The target is a 2Fe-2S iron-sulfur cluster-binding protein from Hyphomicrobiales.

Target sequence: MSISSVSSRRRRSIDPDTKPFTLSLARSGAEIQVRAGQTMLAALQEGGIDIATSCCGGICGACKVGWIEGKPVHRDRILSPYERERYLMVCVAGSDAERLVLDL

Starting nanobody, numbered sequentially along the chain: QVQLQESGGGLVQAGGSLRLSCAASGSVDSDWARGWYRQAPGKQRELVAVILGRYTRYADSVKGRFTISRDNAKNTVYLQMDSLRPEDTAVYYCNAALGSSPEDDYWGQGTQVTVSS

Predicted starting complex, target first:
Amino acid sequence: MSISSVSSRRRRSIDPDTKPFTLSLARSGAEIQVRAGQTMLAALQEGGIDIATSCCGGICGACKVGWIEGKPVHRDRILSPYERERYLMVCVAGSDAERLVLDL
Amino acid sequence: QVQLQESGGGLVQAGGSLRLSCAASGSVDSDWARGWYRQAPGKQRELVAVILGRYTRYADSVKGRFTISRDNAKNTVYLQMDSLRPEDTAVYYCNAALGSSPEDDYWGQGTQVTVSS
Repeated sequence: MSISSVSSRRRRSIDPDTKPFTLSLARSGAEIQVRAGQTMLAALQEGGIDIATSCCGGICGACKVGWIEGKPVHRDRILSPYERERYLMVCVAGSDAERLVLDL
Repeated sequence: QVQLQESGGGLVQAGGSLRLSCAASGSVDSDWARGWYRQAPGKQRELVAVILGRYTRYADSVKGRFTISRDNAKNTVYLQMDSLRPEDTAVYYCNAALGSSPEDDYWGQGTQVTVSS
């Protein structure tokens, strides 16, 4: 491992100890389970929800989604405190509640 | 284009009630998130309440006193404000948003609410 790690391997910014939780999609009515260690983005993609992505690191703004109910855990480096009242970055954010309602 | 028109603001004594209304026109429908924000002098605008479908969220400072509701047939959202306090004094703005971009956000002109002690 120490020798071949020069490649362009991206470090994911996702916290692997994220507890599981449910995404409720307010527009579509779908419910999607986010497994422990799984990102919201990955869970949404498995559920067939098309989310624009570019960097998957919480720095480009492409995965910004509105939220209604829940206790999101923000891990991005782009959104202001004001913006976080209504938005989160699904590529890196988590949840402190068992349910998080998204504007999807 | 989207137009939002607030009404129902005014002067009220502490402990009193007001109901704000926000009628929407254009492409806004039941699939849009609707909300109320407020801005007091010298403070940043803050979220008061938001509704999308059956889901709602309130600022902690207004829980139990304010209720957001919507009438989809009239394309109108309401903010019922009970047990008003002087610190609720602010310009109240309604908001409609579709999707995930701030550029898809629309705002009313604002209505003044003044709560006298």

Every structure and outcome here is a computed prediction, and none has been confirmed by experiment.

## Leucine 52 to glutamate

Mutating leucine 52 to glutamate sends predicted affinity far below that of the starting design. In the starting complex, this CDR2 leucine rests against the target's Ala26, Arg27, Ile68 and Asp103. The mutant has no reliable docked structure, so its contacts can't be read. My inference is that a carboxylate is poorly suited to sitting against Ala26 and Ile68 with Asp103 nearby, even though Arg27 is also close.

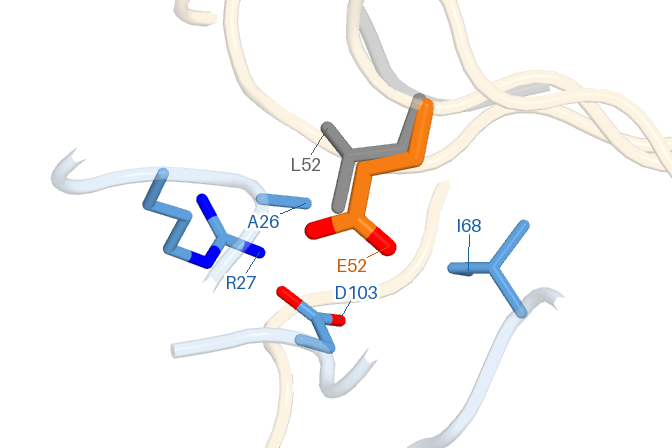
Leucine 52 to glutamate, laid onto the earlier pose near Ala26, Arg27, Ile68 and Asp103, with the old side chain gray, the new one orange and target residues blue. Only one of the repeated predictions is pictured each time, with dashes for its possible hydrogen bonds; the text counts only contacts that most of the models share.

## Glycine 99 to alanine

Glycine 99 to alanine probably impairs binding severely. This CDR3 glycine only grazes the target's Arg27, Gly66 and Asp103, yet adding a methyl group leaves the model unable to place the nanobody with confidence. The loop may need a backbone shape that favors glycine, or there may be no room for a side chain.

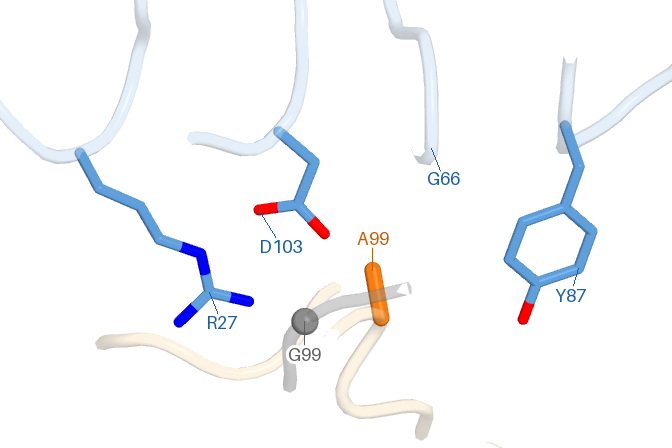
Glycine 99 to alanine, with the target's Arg27, Gly66, Tyr87 and Asp103.

## Alanine 97 to glutamate, leucine 98 to tyrosine

For alanine 97 to glutamate together with leucine 98 to tyrosine, the predicted outcome is a gain of affinity. Both sit in CDR3. Ala97 hardly reaches the target, whereas Glu97 forms a salt bridge with its Arg86 and both hydrogen-bonds to and packs against its Tyr87. Tyr98 keeps the leucine's packing on the target's Arg27 and adds a hydrogen bond to it.

Elsewhere, the binder's Asp31 gains packing on Arg27, its Pro102 leaves the target's Lys64, and its Asp105 loses a hydrogen bond to Tyr87. Both new side chains make sensible partners for an arginine, but their contributions can't be separated. This double mutant becomes the current lead.

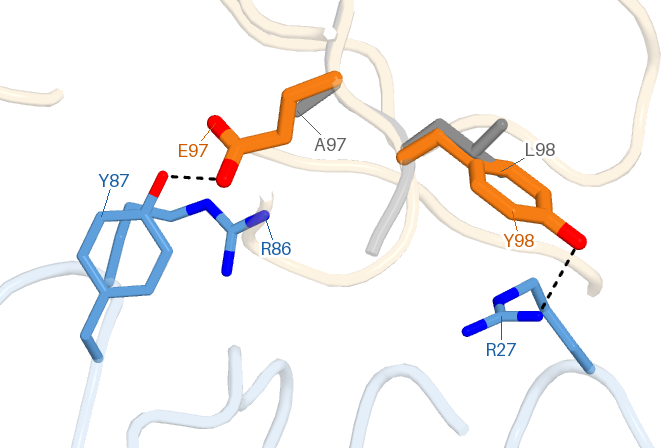
Alanine 97 to glutamate and leucine 98 to tyrosine, with the target's Arg27, Arg86 and Tyr87.

## Serine 100 to proline

The serine 100 to proline change is predicted to hurt binding relative to the current lead. In CDR3, Ser100 lies against the target's Val65 and Tyr87 and hydrogen-bonds to the backbone of Gly66. Proline bonds to Gly66 through its own backbone and packs on the target's Leu104 instead.

The binder's Pro102 picks up Tyr87, but Glu97 stops packing there and Tyr98 loses its hydrogen bond to Arg27. The rigid ring may shift the loop at its neighbors' expense.

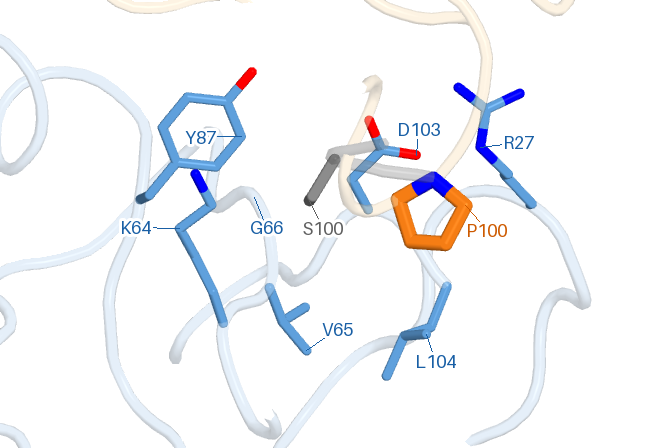
Serine 100 to proline, with target residues including Val65, Gly66, Tyr87 and Leu104.

## Leucine 52 to aspartate

With leucine 52 to aspartate, modelled binding is badly impaired. No trustworthy complex emerges, just as with glutamate. The shorter acid presumably has the same difficulty: it removes the nonpolar surface facing the target's Ala26 and Ile68 and brings negative charge toward Asp103.

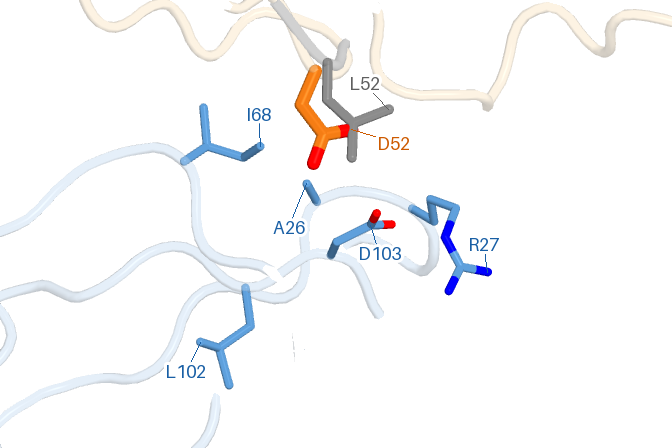
Leucine 52 to aspartate, laid onto the earlier pose near the target's Ala26, Arg27, Ile68, Leu102 and Asp103.

## Tyrosine 55 to arginine

Tyrosine 55 to arginine brings a steep drop in predicted affinity. The CDR2 tyrosine covers the target's Ala26, Ile68, Glu69 and Val101. Arginine gains a salt bridge with Glu69 and keeps most of that packing, but lets go of Ala26.

The framework contacts move too. The binder's Leu47 loses its backbone hydrogen bond to the target's Glu85, and Gln44 and Glu46 replace Tyr37 against the target's Tyr82. An exposed salt bridge seems a poor trade for a broad ring lying on this largely nonpolar patch.

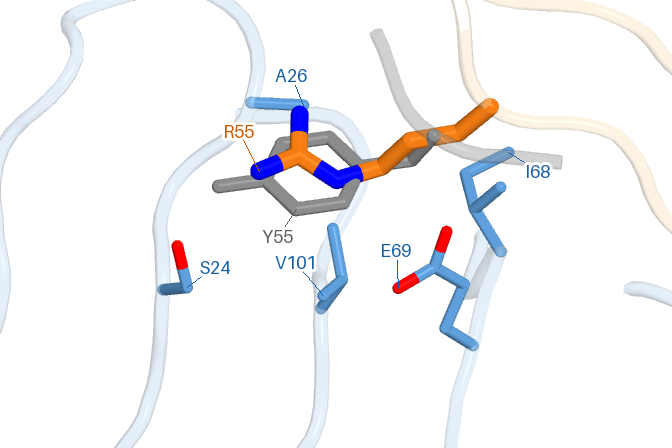
Tyrosine 55 to arginine, with the target's Ser24, Ala26, Ile68, Glu69 and Val101.

## Leucine 52 to phenylalanine

Leucine 52 to phenylalanine probably weakens binding a great deal. The side chain stays hydrophobic, yet the model finds no dependable binding mode. Charge therefore can't be the whole story at this position. The space among the target's Ala26, Arg27, Ile68 and Asp103 likely selects for leucine's size and shape as well.

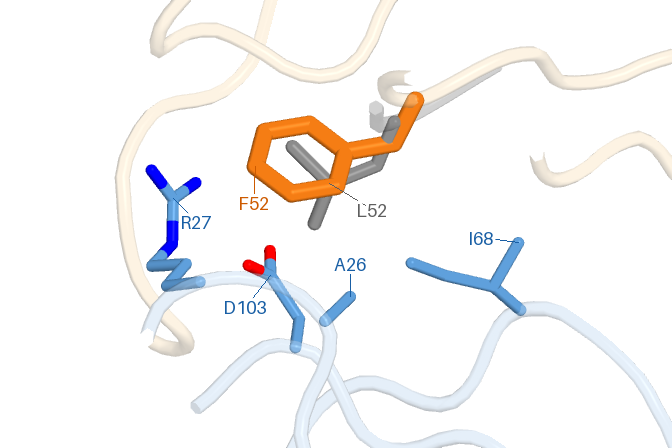
Leucine 52 to phenylalanine, with the target's Ala26, Arg27, Ile68 and Asp103.

## Tyrosine 98 to tryptophan, serine 100 to leucine

For tyrosine 98 to tryptophan with serine 100 to leucine, the prediction is a large loss of affinity. Trp98 still packs on the target's Arg27 but lacks tyrosine's hydrogen bond. Leu100 keeps the contact with Val65 while giving up Tyr87 and the bond to the Gly66 backbone.

The binder's Glu97 also stops packing on Tyr87, and its Arg57 loses a hydrogen bond to the target's Trp67 backbone. Extra bulk in CDR3 appears to cost polar contacts, though either mutation could be responsible.

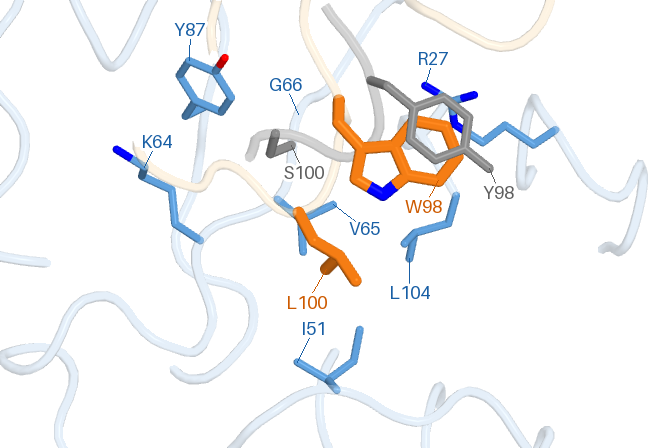
Tyrosine 98 to tryptophan and serine 100 to leucine, with target residues including Arg27, Val65, Gly66 and Tyr87.

## Alanine 33 to tryptophan, tyrosine 55 to histidine

Changing alanine 33 to tryptophan and tyrosine 55 to histidine is expected to hurt binding. In CDR1, Ala33 scarcely meets the target, while Trp33 presses against its Gly66, Trp67, Ile68, Arg86 and Asp103 and hydrogen-bonds to Asp103. His55 keeps tyrosine's packing partners and adds a hydrogen bond to the target's Glu69.

Around the target's Arg86, the binder's Leu47 and Val50 lose their packing, while its Tyr37 and Asn95 gain hydrogen bonds. The tryptophan may disturb an existing fit, or the smaller ring at 55 may cover its patch less well. Either way, a longer list of contacts doesn't guarantee a better design.

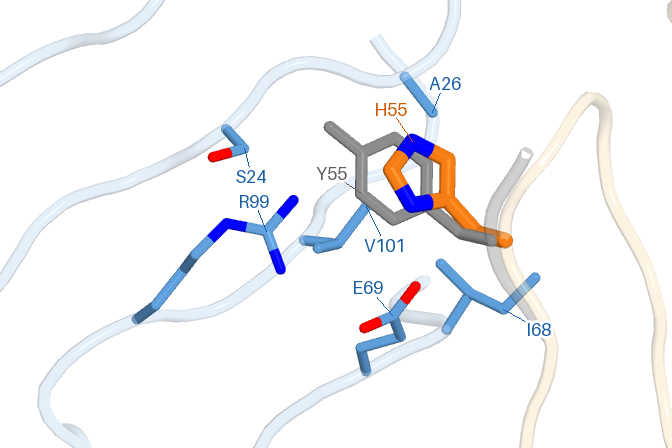
Tyrosine 55 to histidine, with target residues including Ala26, Ile68, Glu69 and Val101.

## Serine 100 to isoleucine

Under serine 100 to isoleucine, predicted binding is much weaker. Serine's packing on the target's Val65 and Tyr87 and its bond to Gly66 give way to glancing contacts with Lys64, Val65, Asp103 and Leu104. As with proline, the binder's Glu97 loses its packing on Tyr87 and Tyr98 loses its hydrogen bond to Arg27. Isoleucine may be too large to settle here without moving the loop.

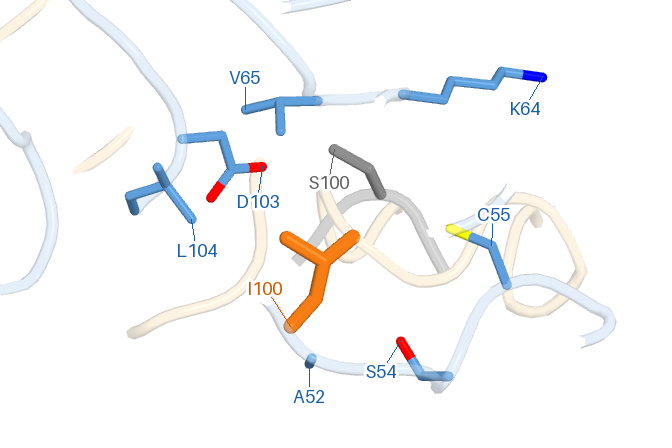
Serine 100 to isoleucine, with target residues including Lys64, Val65, Asp103 and Leu104.

## Tyrosine 55 to leucine

Tyrosine 55 to leucine pushes computed affinity far down. The model can't settle on a complex, so there are no new contacts to inspect. Taken with arginine, this suggests that the surface formed by the target's Ala26, Ile68, Glu69 and Val101 prefers a broad aromatic ring, and that hydrophobicity alone is not enough.

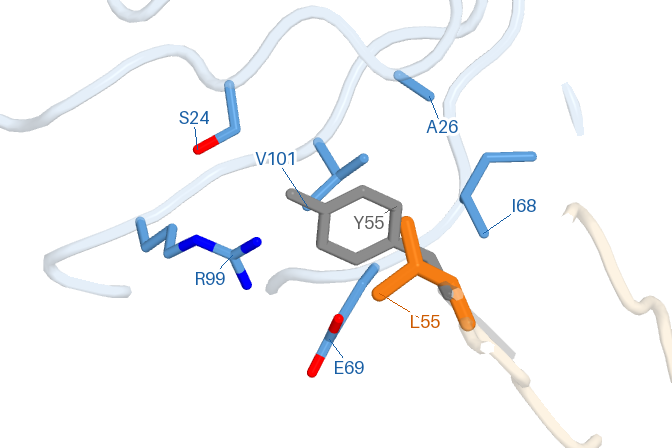
Tyrosine 55 to leucine, with target residues including Ala26, Ile68, Glu69 and Val101.

## Leucine 52 to tyrosine

Leucine 52 to tyrosine probably impairs binding heavily. Its hydroxyl could in principle reach the target's Arg27 or Asp103, but the placement of the nanobody is again too uncertain to interpret. Both acids and both aromatics have now fared alike, consistent with a snug site suited to a medium-sized aliphatic side chain.

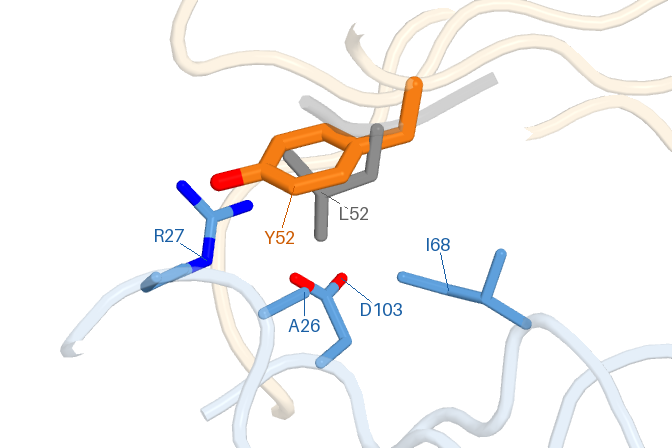
Leucine 52 to tyrosine, with the target's Ala26, Arg27, Ile68 and Asp103.

## Threonine 56 to serine

For threonine 56 to serine, the predicted result is a gain of affinity. This CDR2 residue makes a backbone hydrogen bond to the target's Glu69 both before and after the methyl group is removed. The contacts don't explain the improvement. Ser56 joins Glu97 and Tyr98 in the current lead.

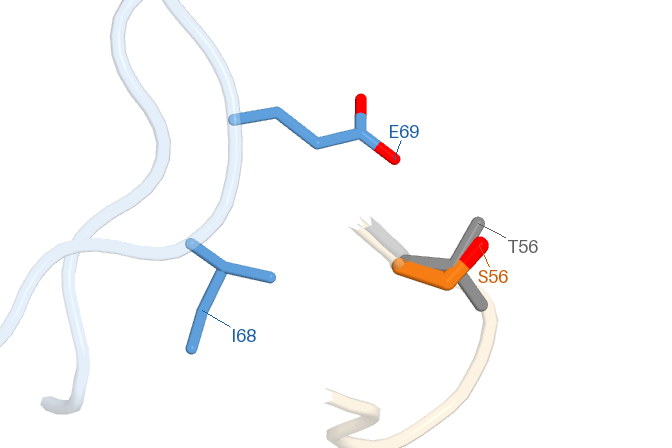
Threonine 56 to serine, with the target's Ile68 and Glu69.

## Aspartate 105 to asparagine

The aspartate 105 to asparagine change is predicted to help binding. In the current lead this CDR3 residue only brushes the target's Tyr87, and asparagine does the same. Removing a negative charge from the loop that carries Glu97 might be useful, but the contacts offer no explanation. Asn105 is carried forward.

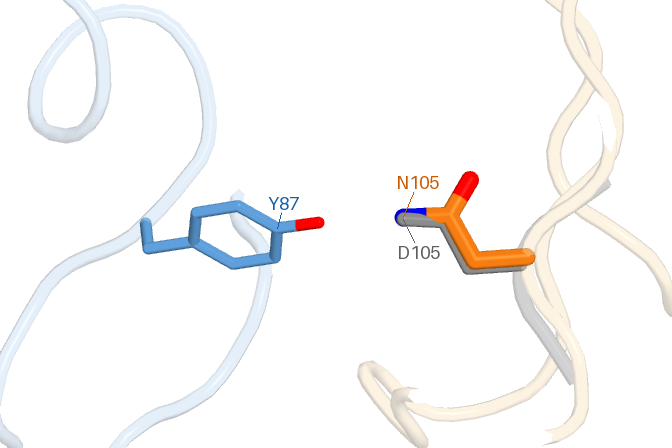
Aspartate 105 to asparagine, with the target's Tyr87.

## Tyrosine 98 to lysine

With tyrosine 98 to lysine, modelled binding is impaired. Tyrosine packs on and hydrogen-bonds to the target's Arg27, whereas lysine makes only marginal contact, as you might expect between two positive side chains.

The binder's Asp31 gains a salt bridge to Arg27, but Gly99 loses its backbone hydrogen bond to the target's Asp103 and Ser100 comes off Tyr87. The tyrosine may therefore help position the loop as well as engage the arginine.

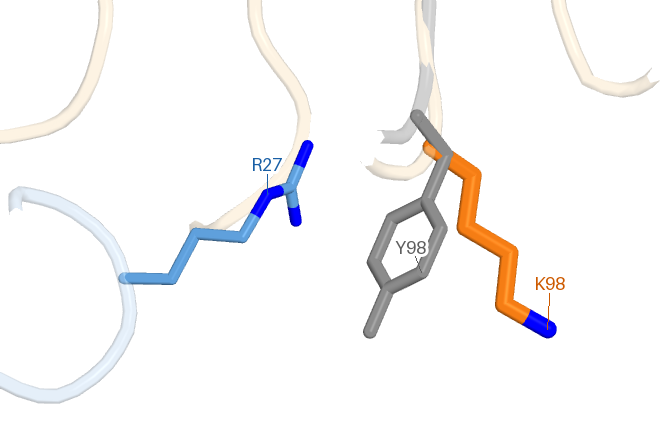
Tyrosine 98 to lysine, with the target's Arg27.

## Tryptophan 32 to tyrosine, serine 100 to valine

Tryptophan 32 to tyrosine together with serine 100 to valine leaves predicted affinity about level. Neither aromatic at CDR1 position 32 makes a lasting contact with the target. Ser100 in the current lead packs on the target's Tyr87, and Val100 keeps that while adding Lys64 and Val65. Valine may be small enough to fit where isoleucine isn't, although the paired mutations could also offset each other. Neither is carried forward.

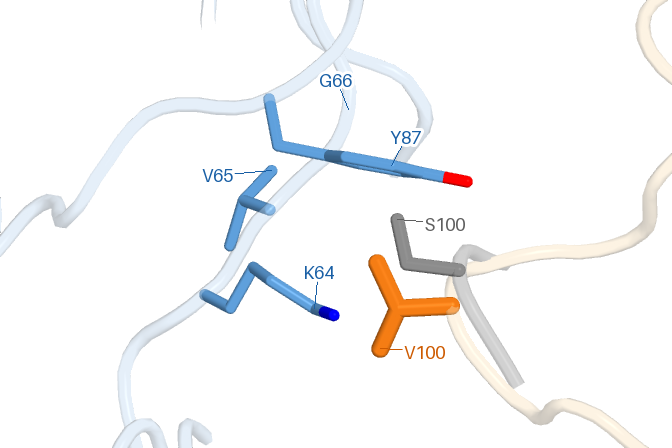
Serine 100 to valine, with the target's Lys64, Val65, Gly66 and Tyr87.

## The resulting design and what the predictions favor

The best design overall combines threonine 56 to serine, alanine 97 to glutamate, leucine 98 to tyrosine and aspartate 105 to asparagine. It is predicted to bind far better than the starting nanobody, with a confidently modelled interface.

Final sequence: QVQLQESGGGLVQAGGSLRLSCAASGSVDSDWARGWYRQAPGKQRELVAVILGRYSRYADSVKGRFTISRDNAKNTVYLQMDSLRPEDTAVYYCNAEYGSSPEDNYWGQGTQVTVSS

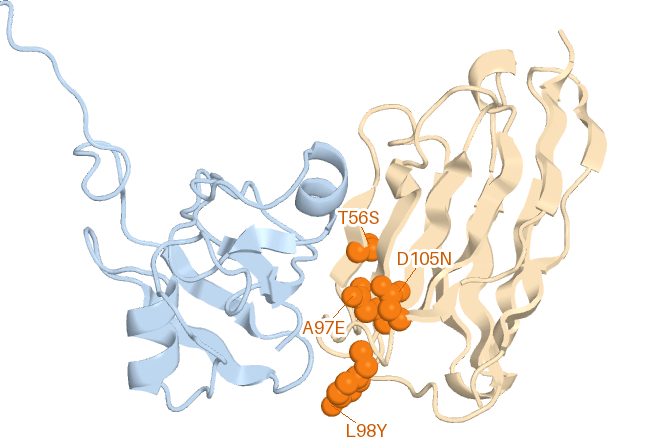
The whole final complex, with the target pale blue, the binder pale orange and side chains that differ from the start as orange spheres.

In CDR2, the predictions favor leucine at 52 and tyrosine at 55, covering the patch around the target's Ala26 and Ile68. Beside them, the binder's Arg57 hydrogen-bonds to the backbone of the target's Trp67, Ile68 and Glu85. The binder's Tyr37, Leu47 and Val50 extend the interface toward the target's Tyr82, Glu85 and Arg86. Those positions, like 57, were never varied, so their preferences are untested.

In CDR3, the favored pairing is an acid at 97 for the target's Arg86 and Tyr87, and a hydrogen-bonding tyrosine at 98 for its Arg27. Glycine should follow at 99, where the backbone bonds to the target's Asp103, and then a small residue at 100. Serine at 56 and asparagine at 105 are also preferred, for reasons the contacts don't reveal.

The predictions argue against acids or aromatics at 52, arginine or leucine at 55, lysine at 98, even a methyl group at 99, and proline or isoleucine at 100. Added bulk or an extra salt bridge is not favored when it comes at the cost of the existing fit.